Scientist: The residue that stands out on this target is a phenylalanine lying between the two cysteines of its heme-binding motif. The protein is a cytochrome c domain-containing protein from Gammaproteobacteria, and the binder is an antibody Fv. Here is the target sequence: MIEGIEMKKYIGLLAVASMAVMNTAQAAGNIETGRALSTQCSFCHGTYGMSSSEQFPNIAGQKESYLVTQLKKYKSGDRADVTMAAIVGPLNDQNIEDLAAYFAANSTVASYDFATETLLIPYLGIGDSMFQVELKLSSPDPLTFTVSGVQER
The starting heavy and light chains are: VH: QVQLVQSGAEVKKPGSSVKVSCKASGGSLSGYYISWVRQAPGQGLEWMGGIFPLLRMRNYAQKFQGRVTITADESTSTAYMELSSLRSEDTAVYYCARYSLFILLDEPPAVWGQGTMVTVSS VL: QSVLTQPPSVSGAPGQRVTISCTGGNSYIVRGFELHWYQQLPGAAPKLLIYGNDKRPSGVPDRFSGSQSGTSASLAITGLQADDEADYYCQSLDFDSRRLFFGGGTQLTVL

Computed backbone of the complex, before any changes:
Amino acid sequence: MIEGIEMKKYIGLLAVASMAVMNTAQAAGNIETGRALSTQCSFCHGTYGMSSSEQFPNIAGQKESYLVTQLKKYKSGDRADVTMAAIVGPLNDQNIEDLAAYFAANSTVASYDFATETLLIPYLGIGDSMFQVELKLSSPDPLTFTVSGVQER
Amino acid sequence: QVQLVQSGAEVKKPGSSVKVSCKASGGSLSGYYISWVRQAPGQGLEWMGGIFPLLRMRNYAQKFQGRVTITADESTSTAYMELSSLRSEDTAVYYCARYSLFILLDEPPAVWGQGTMVTVSS
Amino acid sequence: QSVLTQPPSVSGAPGQRVTISCTGGNSYIVRGFELHWYQQLPGAAPKLLIYGNDKRPSGVPDRFSGSQSGTSASLAITGLQADDEADYYCQSLDFDSRRLFFGGGTQLTVL
């Protein structure tokens, strides 16, 4: 009895918090242009910034201003790395902003959209495979979700 | 502008090894993926493996794992492919190809060498 | 063998339009970013004809064009000429595995 009431209360609080957080995201670069440019990065860092190699870090979901700063440092030589310097050398400032916006937007954090009642799990590992999974709320008590989408990454 | 110049044709006996060179002229191997592809007479193109020399990262096709070694010398801008334990079915033209990661420069992403004929016969 | 499927041959008369298809498995052509077409004349190395699905290198006539829809890509040749008689390959680079995949090739005959 008490557990059912508390679950509905927490779900309602999450809805409000999610809507407020969604209003604060303003990217400096263009995400669609960043996606198009990302091909040259994905050879090492993966298509969405999720690296499949121990040699290269994940960059998906990194803070946008941090990505801008580090790409500029690689280009100027203030952060030394022969490989990254070669890759970022041809990038102009707009390219850097667009790439940073794209990779920052590729969050690895699960999120719940209260308006659509949909839980998004951007990266779910099953064995050696990685999936994006979408779950639709089917019941709040007992808390139950139905798979509404699966995409292998 | 950049050219990939490969070593000359070779005739080899079964069980021996061959090492083919691929030199970049008018350009660099740095920041590029160097792939090796072969074509047996009358057959299609077959990928053997590749190298990203800057990171010494190597990838081999499973069919050639254990028989192929791909290396690069950045000081001479030269890549190498060595195939051991040669058989008659290894008779082919061997190509190197340089794949660009610099898509923003609006340049063609691949440059191919002229090919190296390797004949394996007793 | 090949994860990229091409017809083994196509033919056309001079002046006609021909198309050569390249159909990927579940995922390769859907990515679309690195699909290339090569022309191989007899006895020659493959020559890059189309890159990035639809871009032409300098020196390739505009009667050669590429397109993509869904899991399929096409090379189109208009105003067919005798000199177009060659083998044509599609090729993709899988960024996740860093492997090159080639289609089986299509022999174009000009009648």
Residues are counted straight along each chain, not by an antibody scheme. What surrounds that phenylalanine?

Colleague: It is Phe43, with Cys41 and Cys44 beside it. Helix residues such as Leu37, Thr39, Val82, Thr83, Ala86 and Ile87 line the rest of the site, and Phe56 sits in a nearby loop. It is a largely greasy surface with a few polar spots. In the starting model, heavy-chain Tyr33 and Leu101 and light-chain Phe95 and Arg98 all touch Phe43. Structures and effects here are computed: each effect reflects the interface score of a structure prediction model, and no experiment has confirmed any of them.

Scientist: The first step pairs heavy-chain Tyr33 to His, in CDR-H1, with heavy-chain Leu54 to Ala, in CDR-H2. What happens?

Colleague: The double mutant is predicted to bind more weakly, so the starting design remains the current lead. Before the change, Tyr33 packs against target Phe43, while Leu54 only grazes Val82 and Thr83. The model doesn't settle on a reliable pose for the mutant, so its new contacts can't be read. Histidine and alanine are both smaller than what they replace, and lost greasy surface may contribute, but the two effects can't be separated.

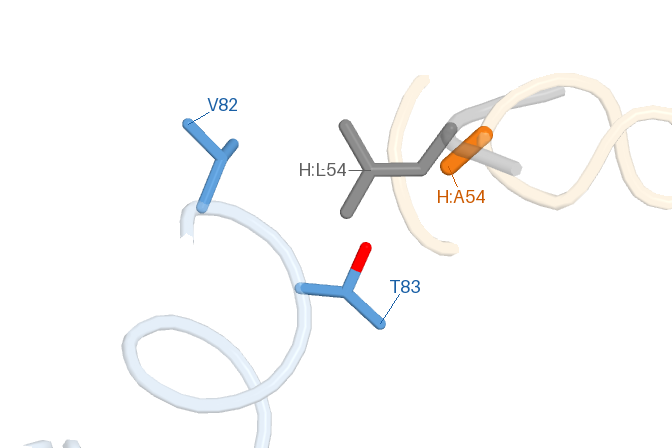
Heavy-chain Leu54 to Ala, old side chain gray and new one orange, with target residues Val82 and Thr83 in blue. Only one of the repeated predictions is pictured each time, with dashes for its possible hydrogen bonds; a bond that most other predictions lack is treated as absent in the text.

Scientist: Next come heavy-chain Gly31 to Thr, in CDR-H1, and light-chain Phe95 to Leu, in CDR-L3. Does the pair help or hurt?

Colleague: It is predicted to bind more tightly, and both mutations carry forward into the current lead. Light-chain Leu95 keeps the same neighbors that Phe95 had: Thr39, Ser42 and Phe43. Heavy-chain Gly31 has no steady contact, and Thr31 makes only a slight one with Ala86. Elsewhere, light-chain Glu34 gains a hydrogen bond to Thr39. Leucine is greasy enough to hold this spot without an aromatic ring, it seems, but the contacts don't show which mutation brings the gain.

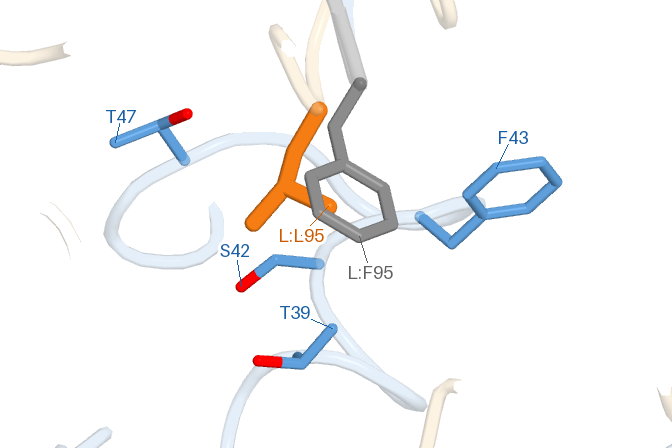
Light-chain Phe95 to Leu, with target residues Thr39, Ser42, Phe43 and Thr47.

Scientist: Now Tyr33 changes again, this time to Ile, along with heavy-chain Ile103 to Thr in CDR-H3. How does that fare?

Colleague: The prediction barely moves: it binds about as tightly as the current lead, which stays in place. Ile33 still packs against Phe43, and residue 103 lightly touches Ala36 both before and after. Thr31 now packs on Ala86, while light-chain Leu95 lets go of Thr39. Isoleucine is also greasy, which may be why it can stand in for tyrosine against Phe43.

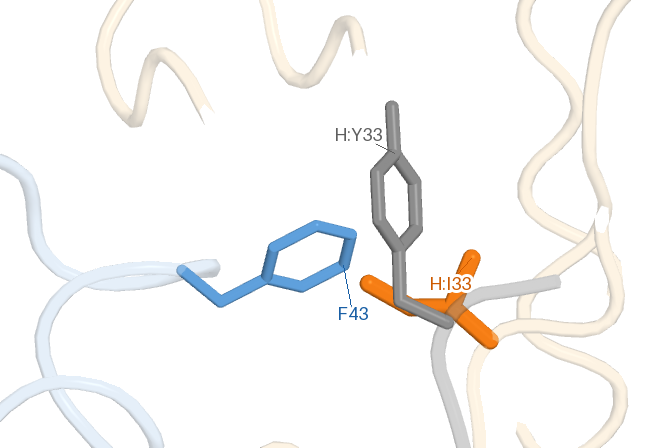
Heavy-chain Tyr33 to Ile, with target residue Phe43.

Scientist: What about Tyr33 to Val, combined with light-chain Arg98 to Lys in CDR-L3?

Colleague: This one is predicted to bind more weakly, and neither mutation is kept. At the mutated positions, the contacts look preserved: Val33 still packs on Phe43, and Lys98, like Arg98, packs there and uses its side chain to hydrogen-bond the Phe43 backbone. The losses are next door, where heavy-chain Met57 comes away from Phe43 and Phe56, and light-chain Leu95 from Thr39. Valine is smaller than tyrosine and may support the neighboring packing less well, though the lysine could be responsible instead.

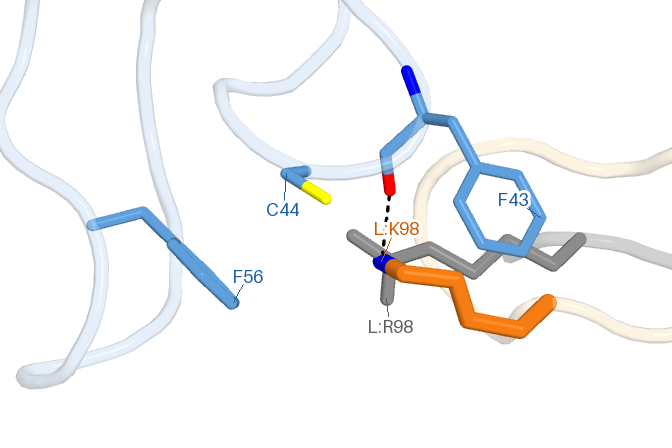
Light-chain Arg98 to Lys, with target residues Phe43, Cys44 and Phe56.

Scientist: The next step makes two heavy-chain mutations, Leu55 to Pro in CDR-H2 and Leu104 to Gly in CDR-H3. Both remove a leucine. Is that costly?

Colleague: No, the pair is predicted to bind more tightly, and both mutations join the current lead. Leu55 packs on Thr83; Pro55 covers both Thr83 and Phe56. Leu104 packs on Ala36 and Leu37, and Gly104, having no side chain, gives that up. Meanwhile, the backbone of Thr31 gains a hydrogen bond to Gln40, Thr31 packs on Ala86, and Leu54 packs on Val82. Proline is compact and greasy, which may suit the Phe56 and Thr83 area, but glycine's share of the gain is unknown.

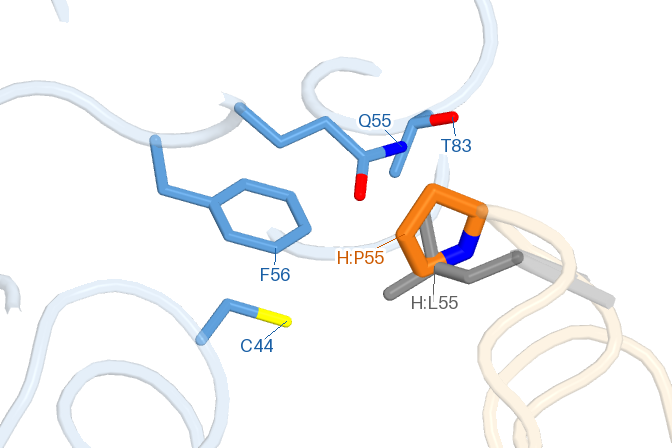
Heavy-chain Leu55 to Pro, with target residues Cys44, Gln55, Phe56 and Thr83.

Scientist: Suppose Pro55 becomes Ala, and light-chain Arg31, in CDR-L1, becomes Phe.

Colleague: That combination is predicted to bind more weakly, so Pro55 and Arg31 stay. Ala55 keeps Phe56 but loses Thr83. Arg31 only brushes Thr47, and Phe31 finds no steady partner at all. The whole pose shifts too: Leu54 picks up Ala86 and a backbone hydrogen bond to Thr83, while Thr31 loses its contacts with Gln40 and Ala86. Alanine's smaller side chain may simply cover less of the target, although the shift makes any single cause hard to isolate.

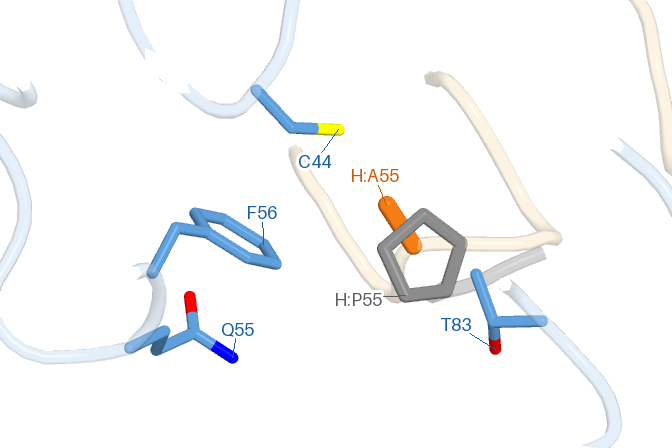
Heavy-chain Pro55 to Ala, with target residues Cys44, Gln55, Phe56 and Thr83.

Scientist: And Pro55 to Val, together with light-chain Phe33 to Val in CDR-L1?

Colleague: Little changes overall, with binding predicted to be about as tight as the current lead's, so neither mutation is adopted. Val55 packs on Phe56 but not on Thr83. Light-chain residue 33 has no steady target contact in either form. Thr31 again loses Gln40 and Ala86, yet Leu54 now reaches Ala86 and Ile87, and heavy-chain Phe102 packs on Pro90. These gains and losses may roughly cancel.

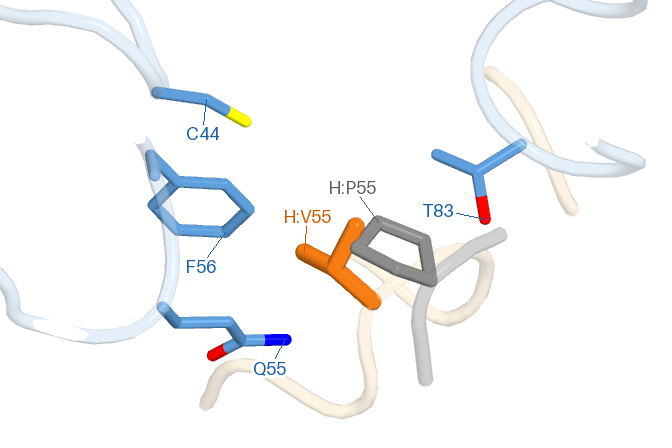
Heavy-chain Pro55 to Val, with target residues Cys44, Gln55, Phe56 and Thr83.

Scientist: Two more CDR-H2 mutations come next, heavy-chain Leu54 to Ile and Met57 to Ile. Where do they land?

Colleague: About level with the current lead in predicted binding, and so the lead is unchanged. Leu54 packs on Val82 and Thr83; Ile54 keeps Thr83 and trades Val82 for Ala86. Met57 covers Phe43, Cys44 and Phe56, whereas Ile57 holds only Phe56. Some contacts appear elsewhere, including a backbone-to-backbone hydrogen bond between heavy-chain Ile103 and Ala36, while light-chain Arg98 loses its bond to the Cys44 backbone. Both replacements remain greasy, which probably helps the surface tolerate them.

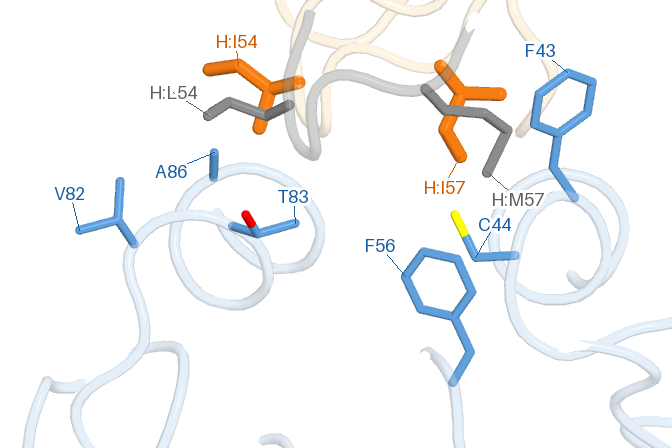
Heavy-chain Met57 to Ile and Leu54 to Ile, with target residues Phe43, Cys44, Phe56, Val82, Thr83 and Ala86.

Scientist: Would aromatic rings do better there? The next step has heavy-chain Leu54 to Tyr and Pro55 to Phe.

Colleague: The pair is predicted to bind much more weakly, and Leu54 and Pro55 are retained. Tyr54 only skims Val82 and Thr83, where Leu54 packs firmly. Phe55 actually gains contacts, packing on Cys44, Phe56 and Thr83, with a backbone hydrogen bond to Gln55. But the pose shifts, and Thr31 loses both Gln40 and Ala86. Two large rings side by side may be too bulky for this patch, so more contact at one position doesn't guarantee a better interface.

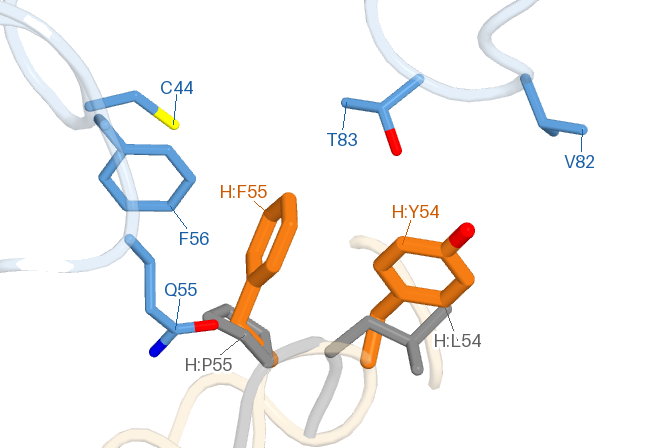
Heavy-chain Pro55 to Phe and Leu54 to Tyr, the old binder laid onto the new pose, with target residues Cys44, Gln55, Phe56, Val82 and Thr83.

Scientist: Then polar side chains: heavy-chain Leu54 to Thr, and light-chain Leu95 to Asn.

Colleague: Predicted binding is weaker again, and the current lead holds. Thr54 drops the packing on Val82 and Thr83, leaving a hydrogen bond from its backbone to Thr83. Asn95 looks busy: its side chain hydrogen-bonds the Thr39 backbone and also bonds with Ser42, and it packs on Ser42 and Phe43. The pose shifts, however, and heavy-chain Phe52 leaves Phe43 and Ile87. The new polar contacts may not repay the greasy packing lost, but the two mutations can't be told apart.

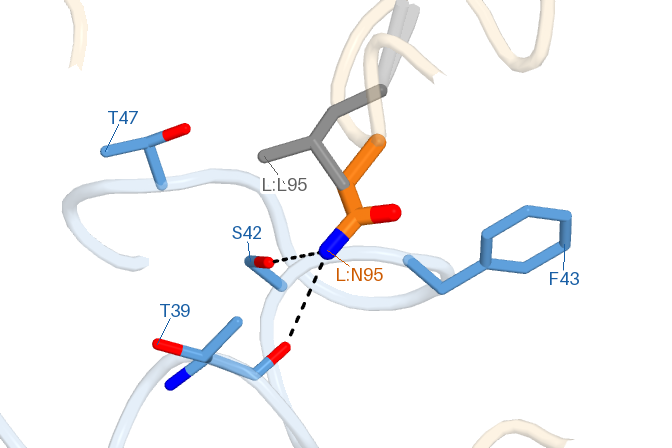
Light-chain Leu95 to Asn, with target residues Thr39, Ser42, Phe43 and Thr47.

Scientist: What if heavy-chain Tyr33 becomes Phe, losing only its hydroxyl, while light-chain Arg98 becomes Val?

Colleague: This is predicted to bind much more weakly, and both original residues stay. In the current lead, Tyr33 packs on Phe43, and the Arg98 side chain hydrogen-bonds the backbones of Phe43 and Cys44 while packing on Phe43. No trustworthy pose emerges for the mutant, so there are no new contacts to compare. Valine's side chain can't form hydrogen bonds, which makes losing Arg98 a plausible cause, not a proven one.

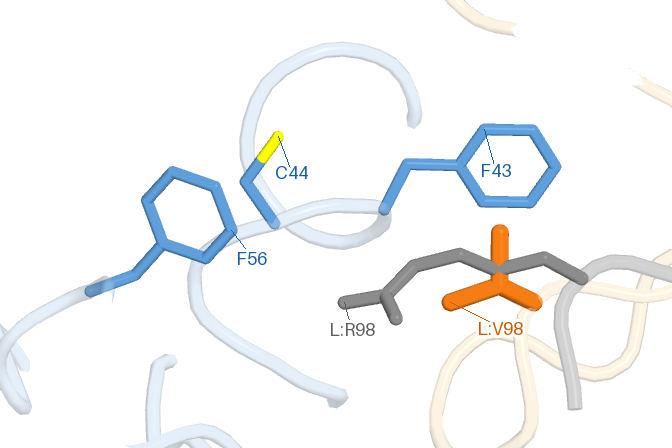
Light-chain Arg98 to Val, with target residues Phe43, Cys44 and Phe56.

Scientist: Back to CDR-H3, with heavy-chain Ile103 to Tyr, alongside light-chain Tyr28 to Phe in CDR-L1.

Colleague: Here the prediction is tighter binding, and both mutations enter the current lead. Ile103 merely brushes Ala36. Tyr103 packs on Ala36 and Thr39 and shares a backbone-to-backbone hydrogen bond with Ala36. Heavy-chain Phe102 also gains Leu37. Light-chain Tyr28 lightly touches Asp128, and Phe28 loses even that. The larger tyrosine probably covers more of the helix, so it is the likelier source of the gain, though no variant tests it alone.

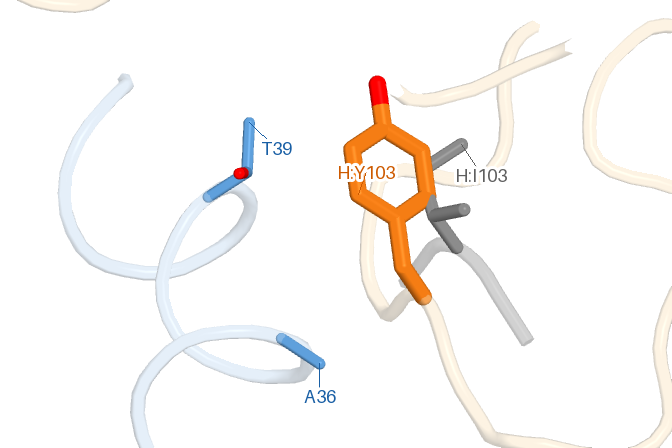
Heavy-chain Ile103 to Tyr, with target residues Ala36 and Thr39.

Scientist: Does position 103 need that ring? The next step has Tyr103 to Asn, with light-chain Glu34 to Leu in CDR-L1.

Colleague: The result is predicted to bind much more weakly, so Tyr103 and Glu34 remain. Asn103 keeps the backbone bond with Ala36 but loses all the packing on Ala36 and Thr39. Leu34 packs on Thr39, where Glu34 only grazes it. The small, polar asparagine can't replace tyrosine's broad surface, which may explain much of the drop, but Leu34 could contribute as well.

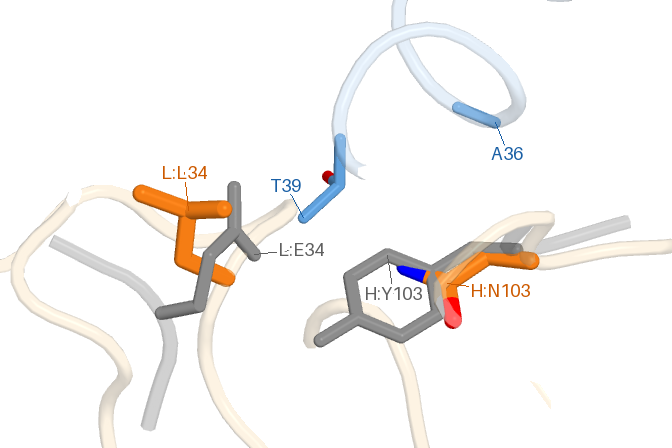
Heavy-chain Tyr103 to Asn and light-chain Glu34 to Leu, with target residues Ala36 and Thr39.

Scientist: And heavy-chain Met57 to Ile once more, now with light-chain Glu34 to Asp?

Colleague: Predicted binding is essentially unchanged, and the current lead stands. Ile57 keeps Phe43 and Phe56 but gives up Cys44. Asp34 hydrogen-bonds to Thr39 and packs on it, while light-chain Arg98 loses its bond to the Cys44 backbone. Aspartate keeps glutamate's negative charge, and the local gains and losses may balance.

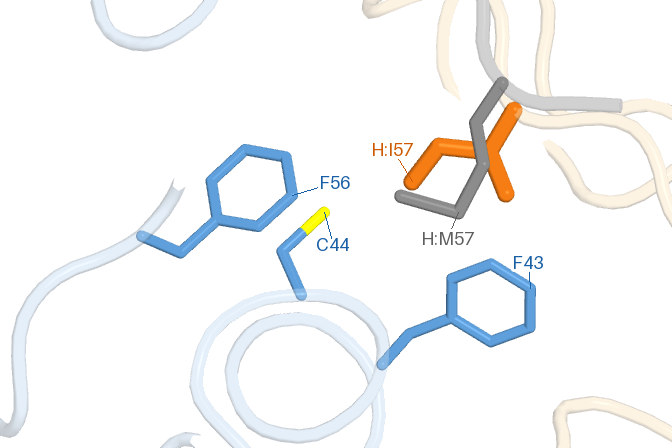
Heavy-chain Met57 to Ile, with target residues Phe43, Cys44 and Phe56.

Scientist: So which design finishes best?

Colleague: The one carrying heavy-chain Thr31, Pro55, Tyr103 and Gly104, and light-chain Phe28 and Leu95. It is predicted to bind much more tightly than the start, with moderate confidence in its interface. Its heavy and light chains are: VH: QVQLVQSGAEVKKPGSSVKVSCKASGGSLSTYYISWVRQAPGQGLEWMGGIFPLPRMRNYAQKFQGRVTITADESTSTAYMELSSLRSEDTAVYYCARYSLFYGLDEPPAVWGQGTMVTVSS VL: QSVLTQPPSVSGAPGQRVTISCTGGNSFIVRGFELHWYQQLPGAAPKLLIYGNDKRPSGVPDRFSGSQSGTSASLAITGLQADDEADYYCQSLDLDSRRLFFGGGTQLTVL

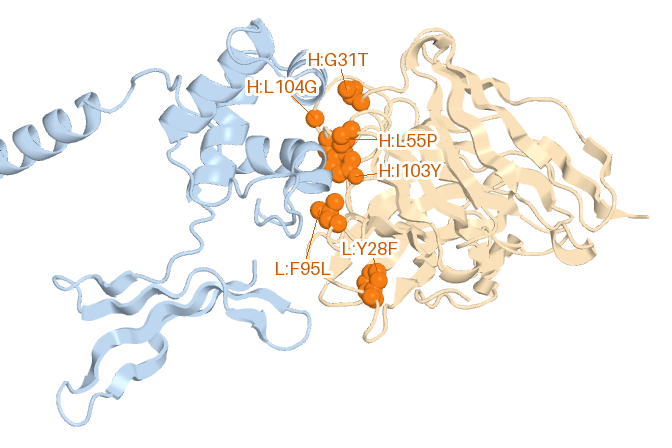
The whole final complex, target pale blue and binder pale orange, with the side chains that differ from the start as orange spheres.

Scientist: What does this target want from a binder?

Colleague: The predictions favor greasy packing around Phe43, backed by a few well-placed hydrogen bonds. Heavy-chain Tyr33 is a sound choice against Phe43: isoleucine roughly matches it, and no replacement improves on it, though each was tried with a partner. In CDR-H2, position 54 favors a mid-sized greasy side chain, leucine or isoleucine; the steps with alanine, threonine or tyrosine all do worse. Position 55 favors compact proline, with valine comparable, over alanine or phenylalanine. Methionine and isoleucine serve about equally at 57.

In CDR-H3, a broad tyrosine at 103 suits Ala36 and Thr39, while asparagine there looks risky. On the light chain, leucine at 95 is favored over asparagine, and arginine at 98, bonding to the backbones of Phe43 and Cys44, over lysine or valine. What to avoid is bulky rings crowded together at 54 and 55, or polar groups traded for greasy contact. Since every step changes two residues, these are leanings for single positions, not proofs.